# Fitting a nanobody to a DUF6894 protein

The target is a DUF6894 domain-containing protein from a Hyphomicrobiaceae bacterium, and the binder is a nanobody.

Target sequence: MRRRYFFHVKRGQVTILDQEGVELADIREAAREAARRGWEIAAHEALNGAPAGAGKIIIDDEWCTVLELPLQDIVDDRLPKVQPR

Starting nanobody: EVKLVESGGGLVQPGGSLRLSCAASGSIFPLFVMGWYRQTPGKQRDLVADIWFKSVKFYGDSVKGRFTISRDNTKNTVYLQMNSLKPEDTAVYYCYGEETFETPYWGQGTQVTVSS

This is the structural model for those sequences.
């Protein structure tokens, strides 16, 4: 059964809420989507020269938080990718 | 090319334990996902357990509480500790991995048989 999942991004004391969400098949698909979003955040920050910092993606469904994914877990193995010019 | 090599299968009595290992070679980076599926003849492969990144773990309902997945990224290896084994756990166990979110890799499989 598809559920709507919300992907909130916490950086330090600031949390940017995902108010729209997206319908996905299950929690494993939500974890995959969160990982993609975390990778995009890290790539954007690297391209713009922003320092890597502590953060996480908080995955809620319509009822509760179902998973938290630290950004370091997504990016530590992939962070030094060469940026295109 | 990523290659996955399983070990640790075998024959065990009900209530016994086994530990499966799967080593990945051919990747410079640890895989995003490593884990295990299992298959009995005539059925589809079912998720047993996988581990995403360092520590995010998922288990199939029938093994939850009995099996434990872990990984050692320095060895690019995933482990499945299987406790309280039942005849229903008899299957070929396949190592599974994803290097990125694009290409899955599969091992050749190792037989686990739970029988008296």
């Amino acid at each position: 059964m598809r559920r709507r999942y919300f992907f909130h991004v916490k950086r330090g004391q600031v949390t940017i809420l995902d108010q729209e969400g997206v319908e996905l098949a299950d929690i494993r698909e939500a974890a995959r989507e969160a990982a993609r979003r975390g990778w995009e955040i890290a790539a954007h920050e690297a391209l713009n020269g922003a320092p890597a910092g502590a953060g996480k993606i908080i995955i809620d469904d319509e009822w509760c938080t179902v998973l938290e994914l630290p950004l370091q877990d997504i990016v530590d193995d992939r962070l030094p990718k060469v940026q295109p010019r | 090319e990523v290659k996955l090599v399983e070990s640790g299968g075998g024959l065990v009595q009900p209530g016994g334990s086994l530990r499966l290992s799967c080593a990945a070679s051919g990747s410079i980076f640890p895989l995003f996902v490593m884990g295990w599926y299992r298959q009995t003849p005539g059925k589809q492969r079912d998720l047993v357990a996988d581990i995403w990144f360092k520590s995010v773990k998922f288990y199939g309902d029938s093994v939850k509480g009995r099996f434990t997945i872990s990984r050692d990224n320095t060895k690019n290896t995933v482990y499945l500790q299987m406790n309280s084994l039942k005849p229903e756990d008899t299957a070929v166990y396949y190592c599974y991995g994803e290097e990125t979110f694009e290409t899955p890799y599969w091992g050749q499989g190792t037989q686990v048989t739970v029988s008296s």

The site is mostly helical. One target helix presents I27, A31 and A35 among the arginines R28, R32 and R36. Another helical stretch supplies D73, I74, D77 and R78, and a strand adds L67 and L69. The nanobody meets this surface with all three binding loops, CDR1 to CDR3. Numbering runs sequentially along each chain, not by an antibody scheme.

All structures and binding outcomes here come from computation, not measurement. Each variant is made from the parent sequence, the best design so far, and its edits carry forward only if it ranks better.

## CDR2 and the edges of the site

The first edit is F58->E, which replaces a CDR2 ring lying against the target's I27, R28 and A31. Predicted binding is weaker, and the complex cannot be modelled reliably. Glutamate might seem a natural partner for that arginine, but the loss of nonpolar contact probably outweighs any charge attraction.

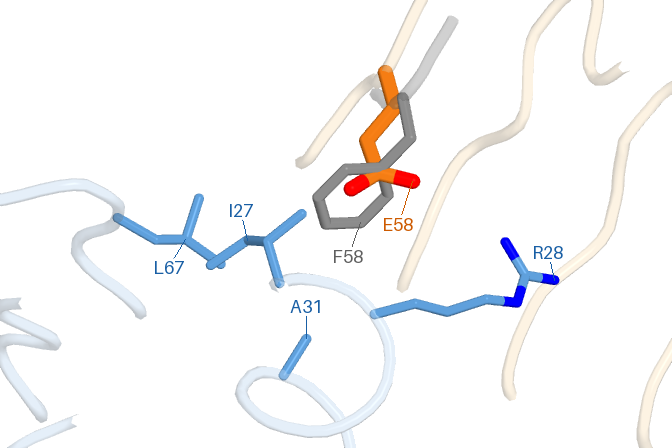
F58->E, with the old side chain in gray, the new one in orange, and target residues I27, R28, A31 and L67 in blue. Each close-up shows one of several predicted models, with close polar atoms joined by dashes; some don't hold up in repeat predictions, and the text doesn't count them.

S55->N changes a serine that only grazes the target's D73. The variant ranks about level with the parent sequence. Asparagine finds no lasting partner, suggesting that this position contributes little.

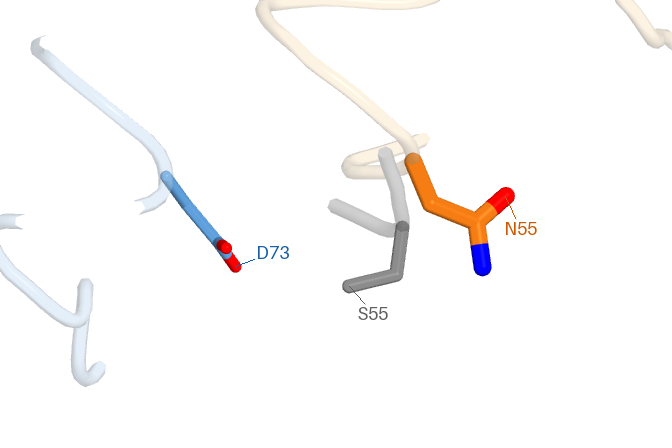
S55->N beside the target's D73.

## Where CDR1 and CDR3 meet the helices

In CDR3, T100->V removes the hydroxyl from a residue that brushes the target's R78. Predicted affinity is essentially unchanged. The similarly shaped valine makes the same glancing contact, so the hydroxyl seems unimportant in this setting.

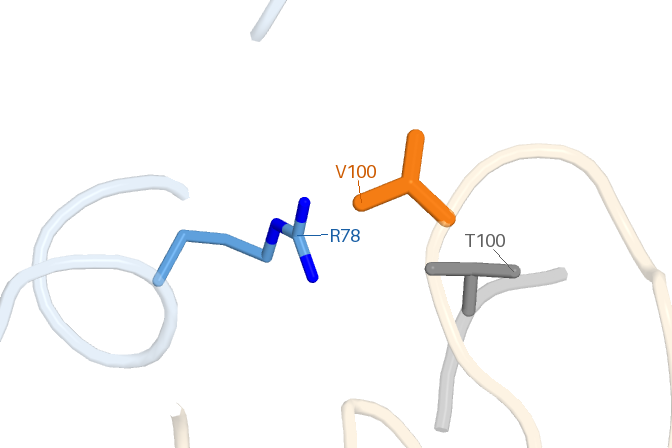
T100->V near the target's R78.

The next variant pairs F29->P with Y96->Q. The binder's F29 rests against the target's R78, while Y96 has no consistent contact. The calculation shows no real preference. Neither new residue engages the target, which suggests that the ring at position 29 is dispensable here.

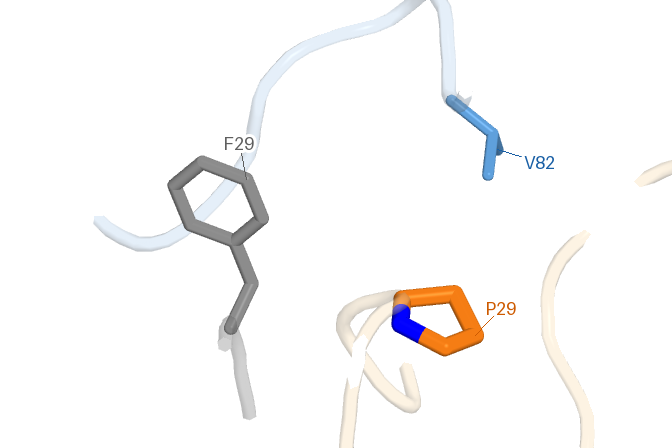
F29->P and the target's V82, with the old binder laid onto the new pose.

F32->L alters another CDR1 ring that leans on the target's R78. By the score, the variant is comparable to the parent sequence. Leucine makes no steady contact, so this interaction with the arginine also appears to be worth little.

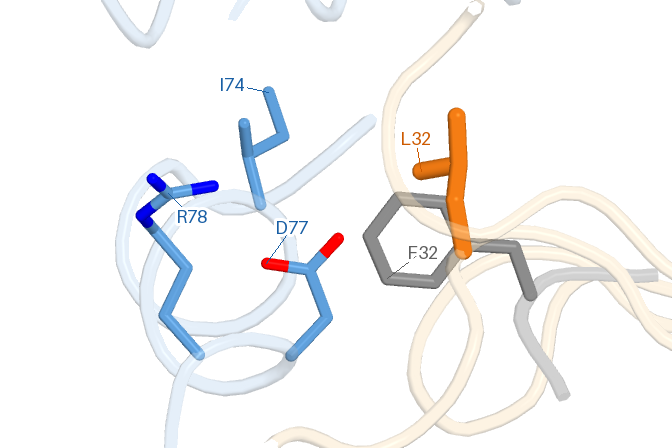
F32->L with target residues I74, D77 and R78.

P30->R and F101->P arrive together. The binder's P30 touches the target's D77, and its F101 lies across the target's R32, A35 and R36. Predicted affinity is higher, and this variant becomes the parent sequence.

The new R30 hydrogen-bonds to the backbone of the target's D76 and touches D77, while P101 sits against the target's R32, R36 and W39. Elsewhere, the backbones of binder residues S27 and I28 form hydrogen bonds with the target's K81, and the binder's F32 trades R78 for A35 as its partner. Arginine suits an acidic patch and proline may stiffen CDR3, but neither edit can be credited alone.

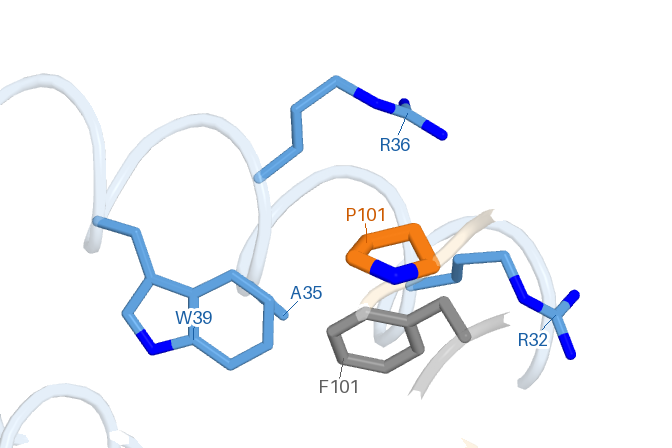
F101->P among target residues R32, A35, R36 and W39.

## The center of the site

S27->Q and F53->N are tried as a pair. The binder's S27 bonds to the target's K81 through its backbone, and F53 nestles among the target's A31, A35, L69 and I74. The variant is disfavored by the calculation and yields no dependable bound structure. Placing a polar amide in that hydrophobic patch is the likelier problem, although the two effects are not separated.

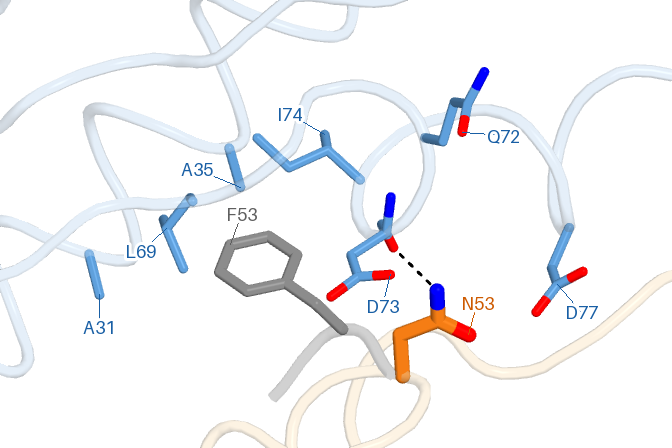
F53->N with target residues including A31, A35, L69 and I74.

D50->M replaces an aspartate that forms a salt bridge with the target's R28. This variant ranks worse, and its placement on the target is uncertain. Methionine cannot balance the arginine's positive charge, so the lost pairing is a plausible cause.

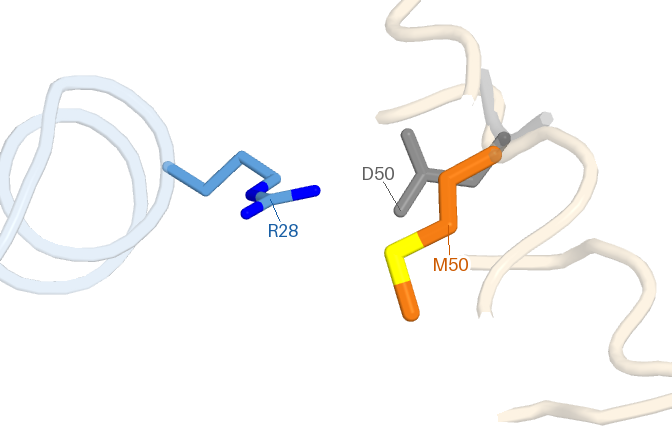
D50->M next to the target's R28.

W52->F shrinks an aromatic side chain that covers the target's R28, A31 and R32. Predicted binding is stronger, and the edit joins the parent sequence. Phenylalanine touches the same residues, while the binder's P101 loses contact with the target's R32. The smaller ring may fit more comfortably against the helix, but the contacts do not explain the gain.

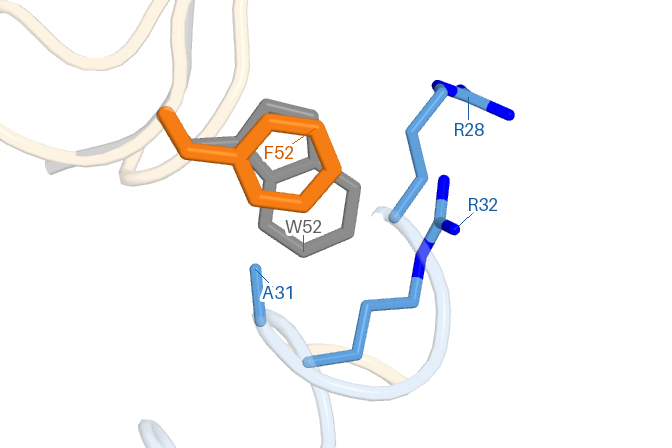
W52->F against target residues R28, A31 and R32.

F58->T puts a short polar side chain in place of the ring, which now touches the target's I27 and R28. The result is inferior by the score. Threonine still meets the arginine but no longer reaches the isoleucine, suggesting that this hydrophobic contact matters.

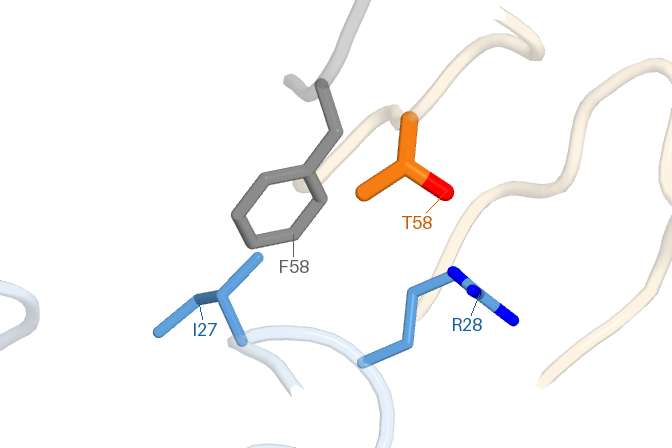
F58->T with the target's I27 and R28.

F53->S, made alone, changes the residue seated among the target's A31, A35, L69 and I74. Predicted affinity is far lower. Serine leaves that whole patch and touches the target's D73 instead. The binder's F52 also loses the target's A31, and its Y96 loses a hydrogen bond to the target's R32. The ring at position 53 looks like a hydrophobic anchor that helps seat its neighbors.

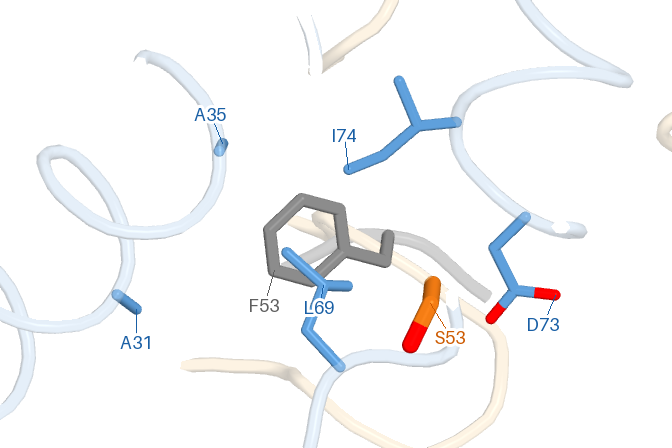
F53->S among target residues A31, A35, L69, D73 and I74.

## The rings of CDR1 and CDR2

R30->Y and F32->W both change CDR1. In the current parent sequence, R30 only skims the target's D76, R78 and L79, while F32 lies against the target's R32, A35 and W39. The pair ranks worse. Tyrosine contacts the target's D77, tryptophan keeps the old ring's partners, and the binder's F53 loses the target's A31. Either the lost positive charge or the extra bulk could be responsible.

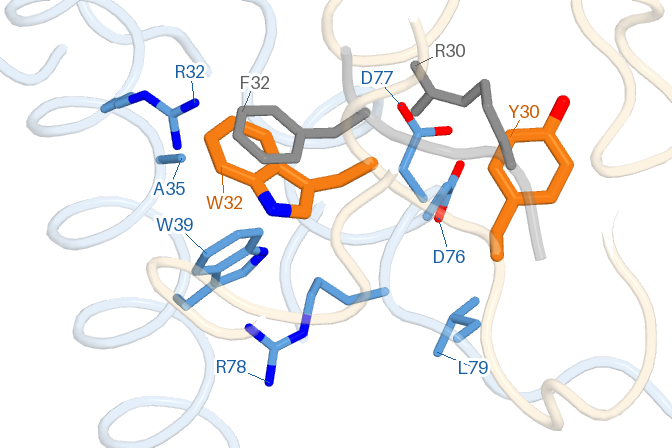
R30->Y and F32->W with target residues including R32, A35, W39 and D77.

In CDR2, F53->V is combined with F58->Y. The first ring contacts the target's A31, A35, L69 and I74, and the second its I27 and R28. Predicted binding is much weaker, with no trustworthy model of the complex. Valine is hydrophobic but may be too short to span the patch. The tyrosine hydroxyl could also carry a cost, which this pair cannot reveal separately.

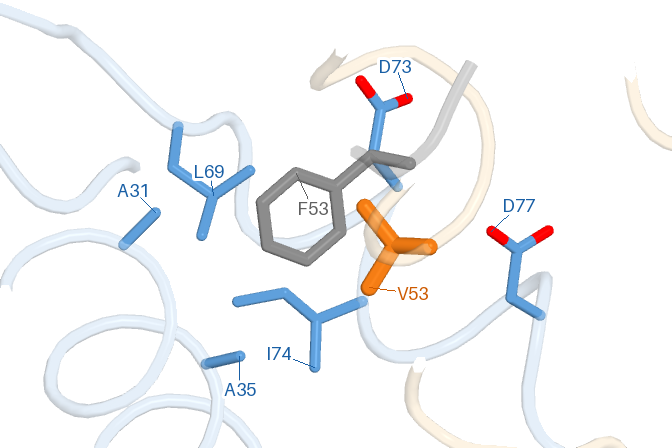
F53->V with target residues including A31, A35, L69 and I74.

F32->Y adds a hydroxyl to the ring facing the target's R32, A35 and W39. The calculation favors it, and it enters the parent sequence. Tyrosine keeps those partners and also reaches the target's D77, while the binder's P101 regains the target's R32. A ring with a polar tip seems suited to bridging the two helical stretches.

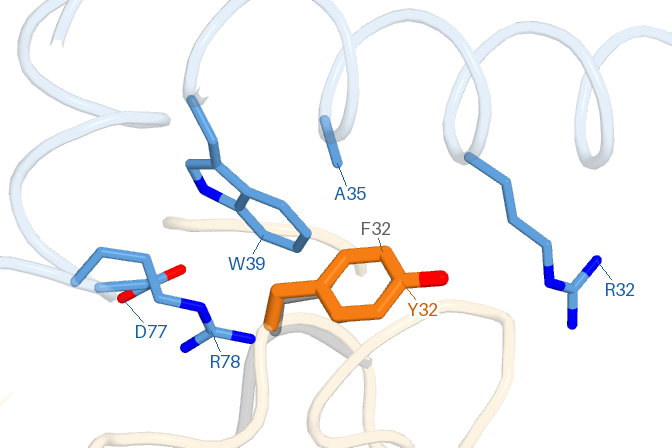
F32->Y among target residues R32, A35, W39, D77 and R78.

## Along the target helix from I27 to W39

F58->A and T100->S shorten two side chains at once. The binder's F58 contacts the target's I27 and R28, and its T100 now rests on the target's W39. The variant ranks far worse. Alanine retains only the arginine, and serine scarcely reaches the tryptophan. The binder's Y32, E99 and P101 lose contacts too, although its R30 gains a hydrogen bond to the target's D73 backbone. Trimming both positions may loosen the grip along the helix.

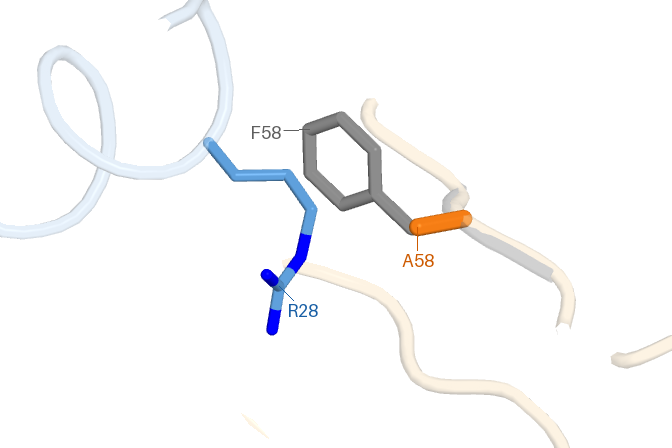
F58->A and the target's R28, with the old binder laid onto the new pose.

F58->L and T100->V offer aliphatic side chains to the same target residues, I27 and R28 for the first and W39 for the second. Predicted affinity is much lower. The nanobody shifts, leucine keeps only the isoleucine, and valine has no stable partner. The binder's Y32 loses the target's W39 and D77, and its F29 loses the target's P80. Hydrophobicity alone seems insufficient. T100->V was neutral earlier, but the threonine was not then resting on the tryptophan, so either edit may contribute.

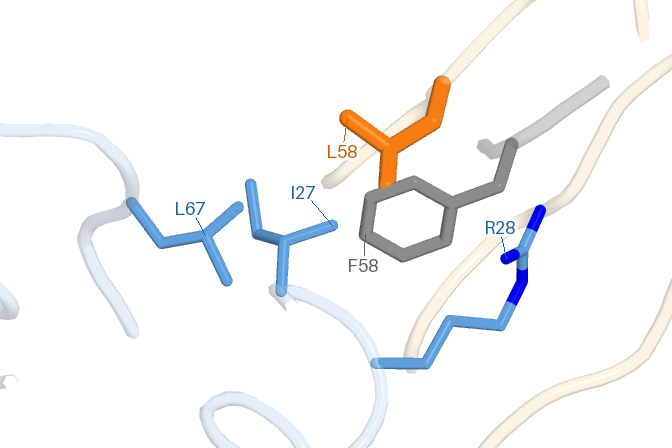
F58->L with target residues I27, R28 and L67.

## What this target wants from a binder

The best design carries P30->R, F32->Y, W52->F and F101->P. It ranks far better than the starting nanobody, and its interface is predicted with confidence.

Final sequence: EVKLVESGGGLVQPGGSLRLSCAASGSIFRLYVMGWYRQTPGKQRDLVADIFFKSVKFYGDSVKGRFTISRDNTKNTVYLQMNSLKPEDTAVYYCYGEETPETPYWGQGTQVTVSS

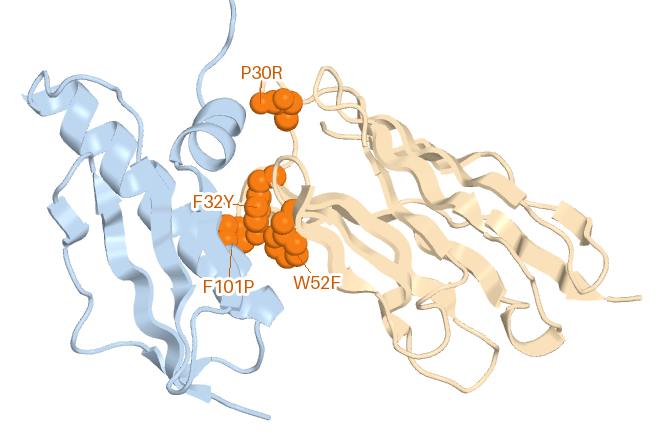
The final complex, with the target in pale blue, the binder in pale orange, and side chains that differ from the start as orange spheres.

The predictions favor an aromatic core in CDR2. The binder's F53 covers the target's A31, A35, L69 and I74, and its F58 spans the target's I27 and R28. At position 52, phenylalanine is preferred to tryptophan. In CDR1, Y32 links the target's A35 and W39 with D77.

Complementary charges surround that core in the final model: the binder's D50, E98 and E102 pair with the target's R28, R32 and R36, respectively, and its R30 pairs with the target's D77. R30 is favored jointly with P101, which sits alongside T100 against the target's W39.

The calculations argue against small or polar replacements for the rings at binder positions 53 and 58, and against removing the charge at position 50. Aliphatic substitutes for those rings also fare poorly, though they appear only alongside other edits.